Researcher: The target is a DUF309 domain-containing protein from Acidobacteriota, perhaps one domain of a longer chain. Its sequence is MNDSEFVRAVERCEFPKESFHHRDHIRLAWIYLRQCDRGEAERRMADTIRRFAAHHGVTDKYHETITLAWMRLVAHALAQAPDAALQDLVGRVPSLLDKNAIAEYYSDAVLQSDAAKSAWAEPDKRPLP
The starting point is a 63-residue minibinder: QRLPEKHEVIEEYIKDENGKRVLVWRIYAIYEDEDGNKYLRTYVFYLDDDDDGKKEEKVERIN

A model of the two together, with the target as the first chain:
Amino acid sequence: MNDSEFVRAVERCEFPKESFHHRDHIRLAWIYLRQCDRGEAERRMADTIRRFAAHHGVTDKYHETITLAWMRLVAHALAQAPDAALQDLVGRVPSLLDKNAIAEYYSDAVLQSDAAKSAWAEPDKRPLP
Amino acid sequence: QRLPEKHEVIEEYIKDENGKRVLVWRIYAIYEDEDGNKYLRTYVFYLDDDDDGKKEEKVERIN
């Protein structure tokens, strides 16, 4: 599935929920960040993931802070290699594929809070790059 | 964050501990420290990630 087909499938909620994993979040982030500035990419990402969660009846699983934190991490990696293909970006920064790497920046207490799920929360362990 | 001197990413199917075929990205990355020591880091990331970010990592000095 090429990038255009992938984005369209996710945005139309046609991408299989059971197949939508962390790597697919990172791929979508990489696509949006190459298409527009960080602010617009973050808005599109949040809107798309919220719609996807609502469509599949799992709105309570949407997490704004985690979603935006990953956008920031991908944006930081891209700033150092603006033309990187996804595999090249991941080879440069393998932690992008490590779903648990966010724990370097956030405690479980913050990540489990209702405040962090519904709005941006600053990291409580280490600042994001 | 330290960047590798060079890297390679390979997409492949492997068998998990239950014999199921699973898709992974295998990453080889070479890092150099301030003293010129070189390290090969090998990662396996499971793309059909039922295991919530399961990975394997190995580090080996190569010079």
């Amino acid at each position: 599935m090429n990038d255009s087909e992938f984005v369209r499938a996710v945005e139309r909620c046609e991408f299989p929920k059971e197949s939508f994993h962390h790597r697919d979040h990172i791929r979508l982030a990489w696509i949006y960040l190459r298409q527009c500035d960080r602010g617009e990419a973050e808005r599109r990402m949040a809107d798309t993931i919220r719609r996807f969660a609502a469509h599949h009846g799992v709105t309570d699983k949407y997490h704004e802070t985690i979603t935006l934190a990953w956008m920031r991490l991908v944006a930081h990696a891209l700033a150092q290699a603006p033309d990187a293909a996804l595999q090249d970006l991941v080879g440069r920064v393998p932690s992008l594929l490590d779903k648990n790497a966010i724990a370097e920046y956030y405690s479980d207490a913050v990540l489990q809070s209702d405040a962090a799920k519904s709005a941006w929360a600053e990291p409580d362990k280490r600042p994001l790059p | 964050q330290r960047l590798p001197e060079k890297h390679e990413v390979i997409e492949e199917y492997i068998k998990d501990e239950n014999g199921k075929r699973v898709l992974v990205w295998r990453i080889y990355a070479i890092y150099e420290d301030e003293d010129g020591n070189k390290y090969l880091r090998t990662y396996v990331f499971y793309l059909d990630d039922d295991d919530d970010g399961k990975k394997e990592e190995k580090v080996e000095r190569i010079n």
Where does it sit, and how far can the answers be trusted?

Modeller: Every structure here is a prediction, and the verdicts on binding are computed from those structures, not measured. The modelled site is mostly helical, running through target residues Leu86 to Leu97, with His21, His22 and Arg23 on one side and Asp98 and Lys99 on another. It mixes greasy patches (Leu86, Val90, Pro94, Leu97) with charged ones. The binder lays strands across it: Trp25, Ile27, Tyr43 and Phe45 cover the greasy part, His7 hydrogen-bonds to Asp88, and Asp52 and Lys55 form salt bridges with Lys99 and Asp98.

Researcher: Start with strand 2 of the binder. What does W25R do, trading a large aromatic for a positive charge?

Modeller: With W25R, predicted binding is much weaker, so the starting design remains the incumbent. Trp25 packs on target Leu86, Gln87, Val90 and Leu97. The model cannot place Arg25 reliably, so its contacts are unknown. A likely reason is that a charged side chain is a poor replacement on a largely greasy patch.

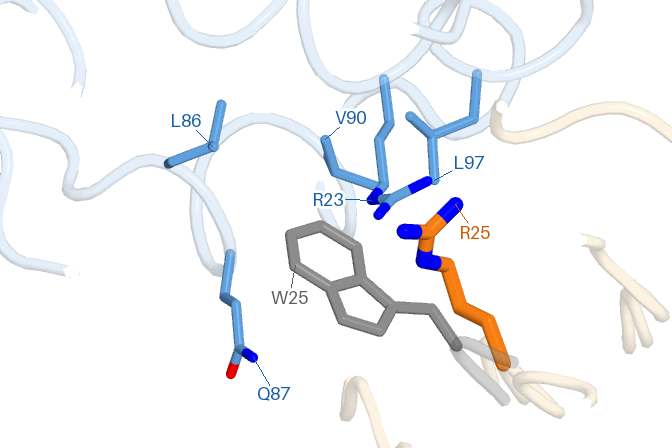
W25R, with the old side chain in gray, the new one in orange and target residues Arg23, Leu86, Gln87, Val90 and Leu97 in blue. These views use one predicted model apiece and draw its polar contacts as dashes; only those that persist from model to model count as bonds in the text.

Researcher: Next, four loop swaps together: L3V/P4D/L47E/D52T?

Modeller: L3V/P4D/L47E/D52T is a poorer predicted binder, and the incumbent stays. Pro4 packs on target Arg92, but Asp4 touches nothing steadily. Asp52 gives up its salt bridge with Lys99, since threonine has no charge. Glu47 does gain a salt bridge with Arg23, though it also sits near the like-charged Asp24. Trp25 and Ile27 lose some packing too. The swaps come as a set, so none can be singled out.

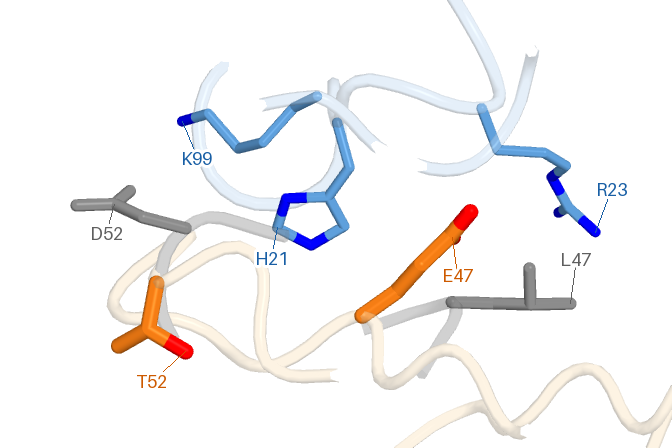
L47E and D52T, shown with target residues His21, Arg23 and Lys99.

Researcher: Asp49 sits in a run of five aspartates in the loop before strand 4. What about D49H alone?

Modeller: Predicted binding is stronger with D49H, which becomes the new incumbent. The contacts do not explain it: Asp49 packs on target His21, whereas His49 only grazes it. Perhaps removing one negative charge from a crowded acidic loop helps.

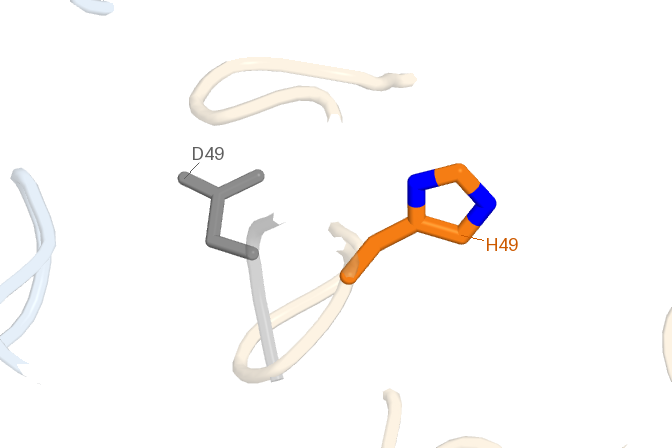
D49H, with the old binder laid onto the new pose; no target residue is close enough to be drawn.

Researcher: Now L3W/E11V/I27W/Y43F, which touches the first loop and three strands?

Modeller: That design, L3W/E11V/I27W/Y43F, is a far poorer predicted binder, and the D49H incumbent holds. In the incumbent, Glu11 hydrogen-bonds to target Gln87, Ile27 packs on Val90 and Pro94, and Tyr43 packs on Pro94. The new pose is too uncertain to read contacts from. Tryptophan is much bulkier than isoleucine, which may be part of the trouble, but four swaps at once hide the cause.

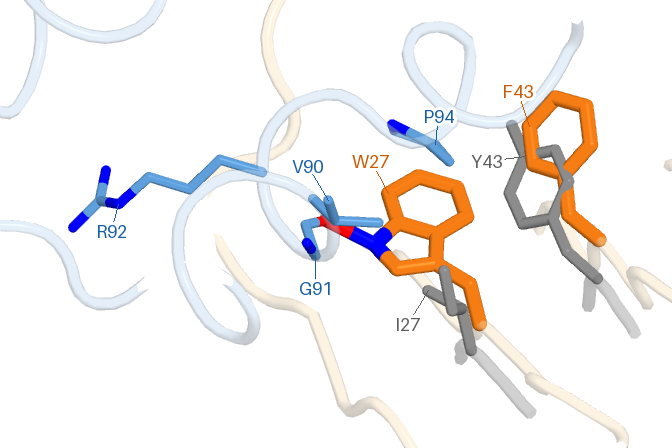
I27W and Y43F, near target residues Val90, Gly91, Arg92 and Pro94.

Researcher: F45Y, on strand 3, adds just one hydroxyl. How does it fare?

Modeller: Much worse: F45Y sharply weakens predicted binding, and the incumbent is unchanged. Phe45 packs on target Pro94, Leu97 and Asp98, while Tyr45 keeps only Leu97. Ile27 also loses Val90. The likely cost is a polar group placed in a greasy contact.

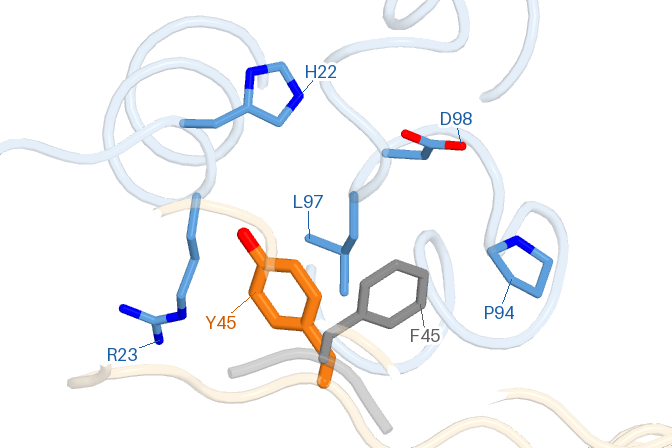
F45Y, with target residues His22, Arg23, Pro94, Leu97 and Asp98.

Researcher: What if two aromatics become aliphatic while a loop aspartate becomes aromatic, as in W25I/Y43V/D48Y?

Modeller: Predicted binding is weaker for W25I/Y43V/D48Y, so nothing is carried forward. Ile25 holds on to target Arg23 and Leu97 but loses Leu86, Gln87 and Val90, probably because it is smaller than tryptophan. Val43 still packs on Pro94, and Tyr48 grazes His21 just as Asp48 does. Glu11 gains a salt bridge with Arg23, yet Leu47 drops its packing there and Asp52 loses its hold on His21 and His22. The swaps' separate effects remain unknown.

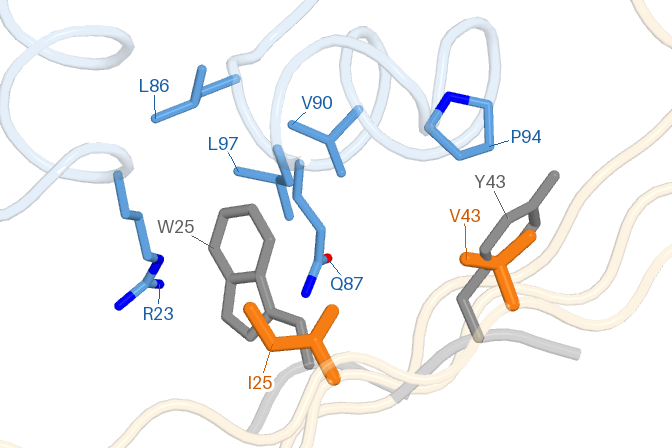
W25I and Y43V, beside target residues Arg23, Leu86, Gln87, Val90, Pro94 and Leu97.

Researcher: And E11T/W25Y/F45Y, which keeps both large positions aromatic?

Modeller: E11T/W25Y/F45Y is a much poorer predicted binder, and the incumbent stands. At stake are Glu11's hydrogen bond to target Gln87 and the broad packing of Trp25 and Phe45. No new contacts can be read with confidence. F45Y is already harmful by itself in the predictions, so it may contribute here; the other two are not isolated.

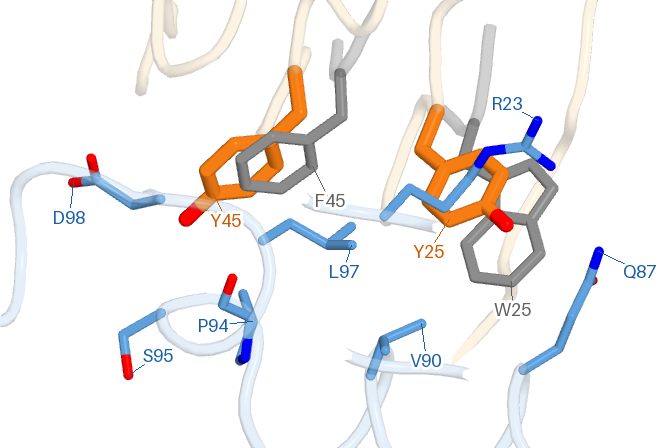
W25Y and F45Y, with target residues Arg23, Gln87, Val90, Pro94, Ser95, Leu97 and Asp98.

Researcher: Consider Y31H/L47M/D48H/D52T, mostly in the acidic loop.

Modeller: Y31H/L47M/D48H/D52T brings a large drop in predicted binding, leaving the incumbent in place. Asp52 is the busiest of the four: it packs on target His21, hydrogen-bonds to the backbone of His22 and forms a salt bridge with Lys99. Uncharged threonine cannot make that salt bridge, a plausible loss. Leu47 packs on Arg23, while Tyr31 and Asp48 make only slight contact. The variant's own pose is unreliable, and blame cannot be divided.

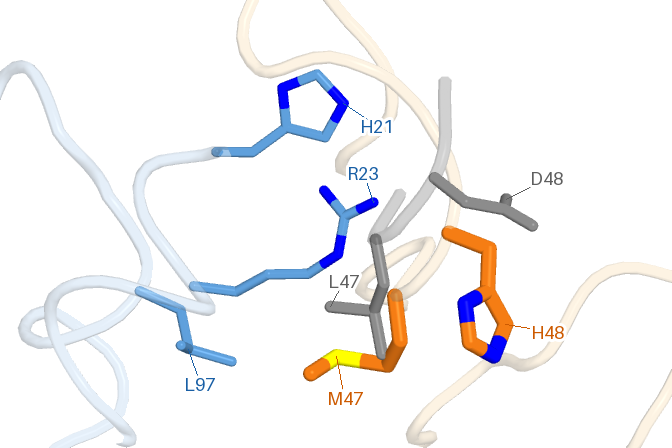
L47M and D48H, close to target residues His21, Arg23 and Leu97.

Researcher: I27V/T42I/D50E is a gentler set. What happens?

Modeller: I27V/T42I/D50E is a better predicted binder, and all three swaps join D49H in the incumbent. The contacts give no clear reason. Val27 touches target Val90, Gly91 and Pro94 more lightly than Ile27 does, residue 42 has no steady contact before or after, and Glu50 just reaches His21. Elsewhere, Phe45 gains Val90 but loses Asp98, and Val9's backbone gains a hydrogen bond to Gln87. Which swap helps is unresolved.

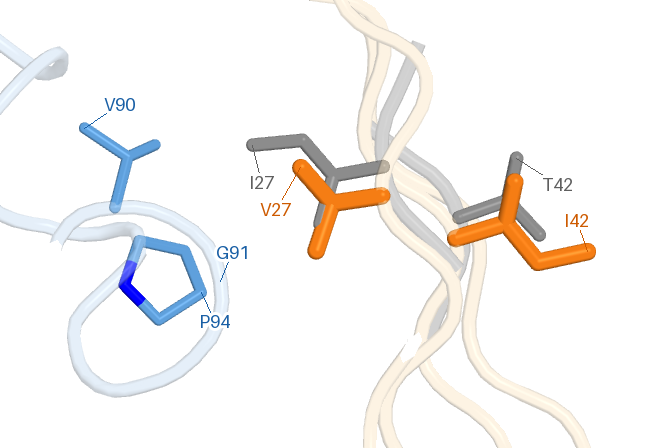
I27V and T42I, with target residues Val90, Gly91 and Pro94.

Researcher: What does V9N/D52Y/K55N do, with three contact positions changed?

Modeller: Predicted binding falls steeply with V9N/D52Y/K55N, and the incumbent stays. Val9 packs on target Gln87, Asp52 bridges to Lys99, and Lys55 packs on Asp98. Both loop swaps remove a charge that faces an opposite one on the target, which probably hurts. The modelled pose is too doubtful to show what replaces these contacts, or which swap matters most.

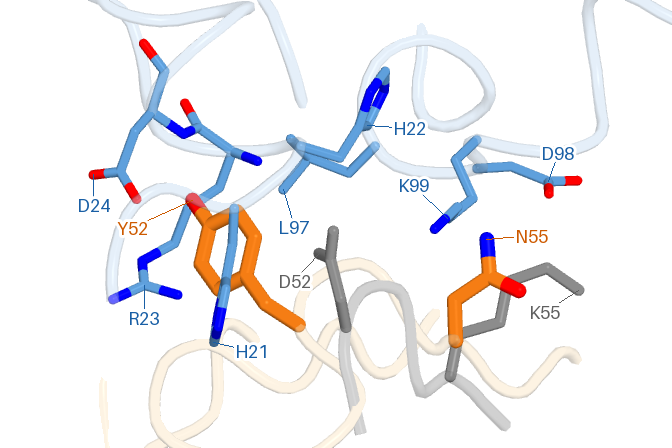
D52Y and K55N, laid onto the earlier pose with target residues His21, His22, Arg23, Asp24, Leu97, Asp98 and Lys99.

Researcher: V9I/F45P/E50I next: how does that design compare?

Modeller: V9I/F45P/E50I is a far poorer predicted binder, so the incumbent is kept. Phe45 packs on target Val90, Pro94 and Leu97, and proline lacks its aromatic ring, a likely handicap. Val9 packs on Gln87, and Glu50 only brushes His21. The new contacts cannot be trusted, and the three effects are not separated.

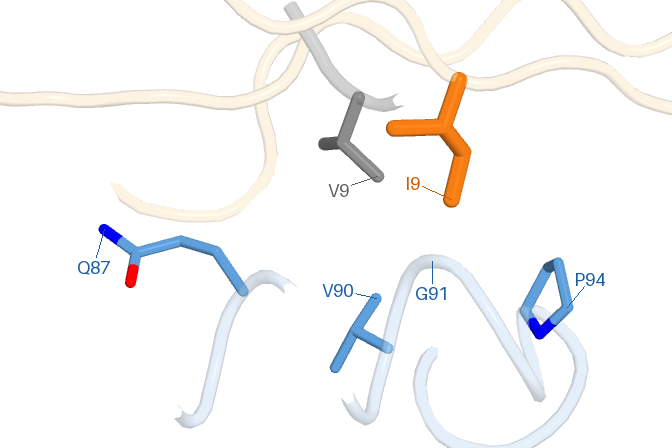
V9I, near target residues Gln87, Val90, Gly91 and Pro94.

Researcher: V27I/H49D/E50D takes three positions back to their starting residues. Does it matter?

Modeller: It does: V27I/H49D/E50D gives weaker predicted binding, and the incumbent keeps Val27, His49 and Glu50. Yet Ile27 packs more firmly on target Val90 and Pro94, and Glu11 gains a salt bridge with Arg23. Against that, Val9's backbone loses its hydrogen bond to Gln87 and Phe45 loses Val90. The restored charge at Asp49 may count against the design, in line with D49H, but the contacts do not settle it.

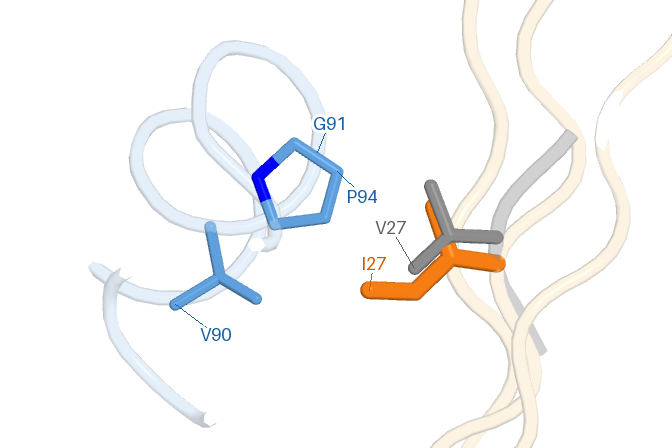
V27I, with target residues Val90, Gly91 and Pro94.

Researcher: D35N lies in the loop between strands 2 and 3. Any effect?

Modeller: D35N leaves predicted binding about the same, and the incumbent is not replaced. Neither Asp35 nor Asn35 has steady contact with the target, which probably explains the indifference.

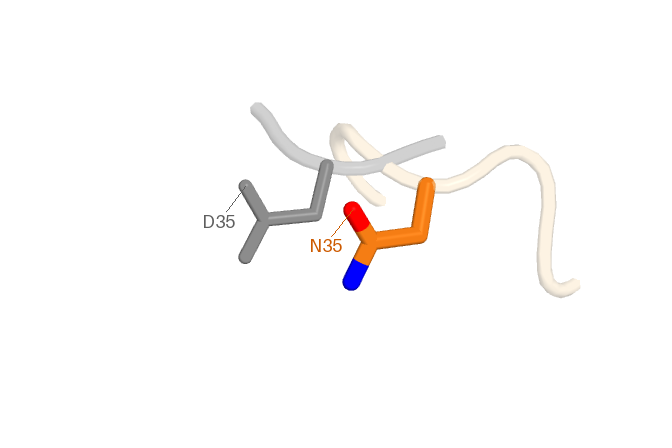
D35N, with no target residue close enough to be drawn.

Researcher: Try H7Q/V9Y/D52N/K55R, which spans strand 1 and the charged end.

Modeller: H7Q/V9Y/D52N/K55R is predicted to bind much more weakly, and the incumbent holds. His7 hydrogen-bonds to target Asp88 and packs on Gly91 and Arg92; Val9 packs on Gln87. D52N removes the charge that pairs with Lys99, a probable loss, whereas K55R keeps its positive charge. No reliable pose shows the new contacts, and the swaps cannot be told apart.

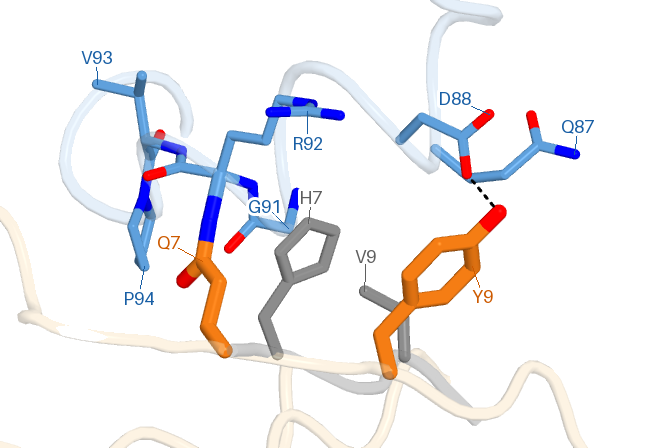
H7Q and V9Y, alongside target residues Gln87, Asp88, Gly91, Arg92, Val93 and Pro94.

Researcher: E5L/R21E/A29G/K38L changes four strand positions. What is the verdict?

Modeller: E5L/R21E/A29G/K38L is a better predicted binder, and all four swaps enter the incumbent. None of these positions has steady target contact before or after. Two contacts even disappear: Val9's backbone hydrogen bond to Gln87 and Phe45's packing on Val90. The gain may come from the binder itself, but the contacts cannot show that.

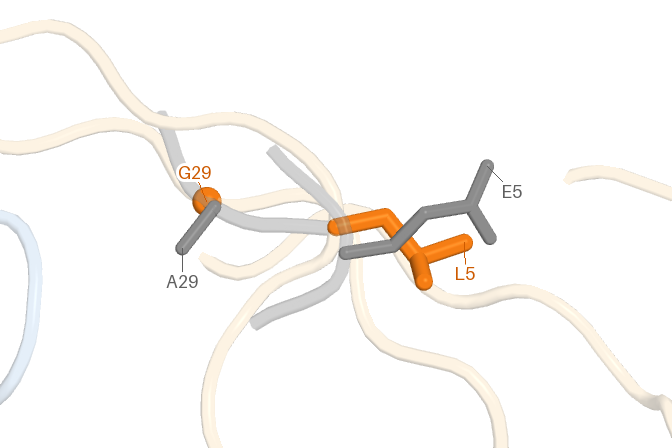
A29G and E5L, with no target residue close enough to be drawn.

Researcher: How about Q1T/H7D/V9S/F45N?

Modeller: Q1T/H7D/V9S/F45N makes a far poorer predicted binder, and the incumbent remains. Gln1 hydrogen-bonds to target His76, His7 to Asp88, and Phe45 packs on Pro94 and Leu97. Asp7 would bring a negative charge towards Asp88, a likely clash of like charges. The pose is unclear, and the set does not reveal each swap's share.

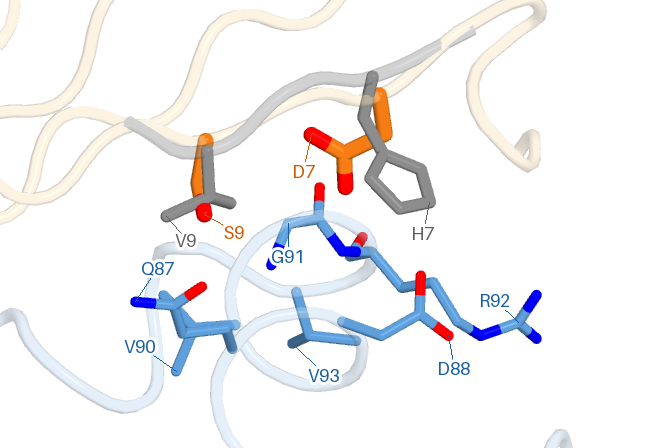
H7D and V9S, laid onto the earlier pose with target residues Gln87, Asp88, Val90, Gly91, Arg92 and Val93.

Researcher: And F45R by itself?

Modeller: F45R greatly weakens predicted binding, and the incumbent is unchanged. Phe45 packs on target Pro94 and Leu97; where Arg45 would settle is uncertain. A charge is probably ill suited to that greasy contact.

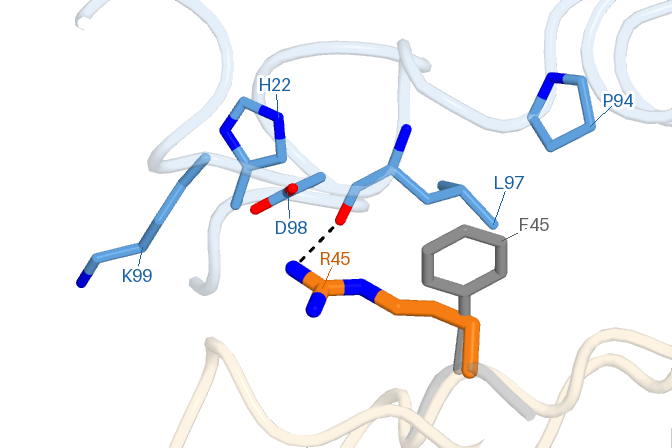
F45R, with target residues His22, Pro94, Leu97, Asp98 and Lys99.

Researcher: Which design is best overall?

Modeller: The incumbent carrying E5L/R21E/I27V/A29G/K38L/T42I/D49H/D50E. It is a far better predicted binder than the start, with a confident modelled interface. Its sequence is QRLPLKHEVIEEYIKDENGKEVLVWRVYGIYEDEDGNLYLRIYVFYLDHEDDGKKEEKVERIN

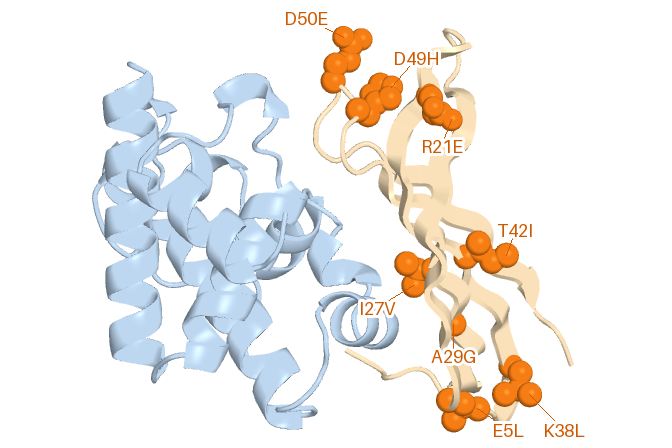
The whole final complex, target in pale blue and binder in pale orange, with side chains that differ from the start as orange spheres.

Researcher: So what does this target want from a binder?

Modeller: The predictions favor large, greasy aromatics at the centre. Phe45 is the clearest case: tyrosine and arginine each fail alone, and proline and asparagine fail in groups. Trp25 is similar: arginine fails alone, isoleucine and tyrosine in groups. At position 27 a modest aliphatic looks suitable, with valine present in the better designs, though never tested alone.

Around that core, the predictions favor keeping His7 facing Asp88, Val9 on Gln87, Leu47 on Arg23, Tyr43 on Pro94, negative Asp52 near Lys99 and positive Lys55 near Asp98. Every swap at these positions sits in a losing group, so their individual weight is unproven. At position 49, histidine is favored over aspartate.

What to avoid is polarity or charge at Phe45, charge at Trp25, and probably the loss of Asp52's charge. Positions away from the target still deserve attention: D35N changes little, but E5L/R21E/A29G/K38L improves the prediction without any new contact.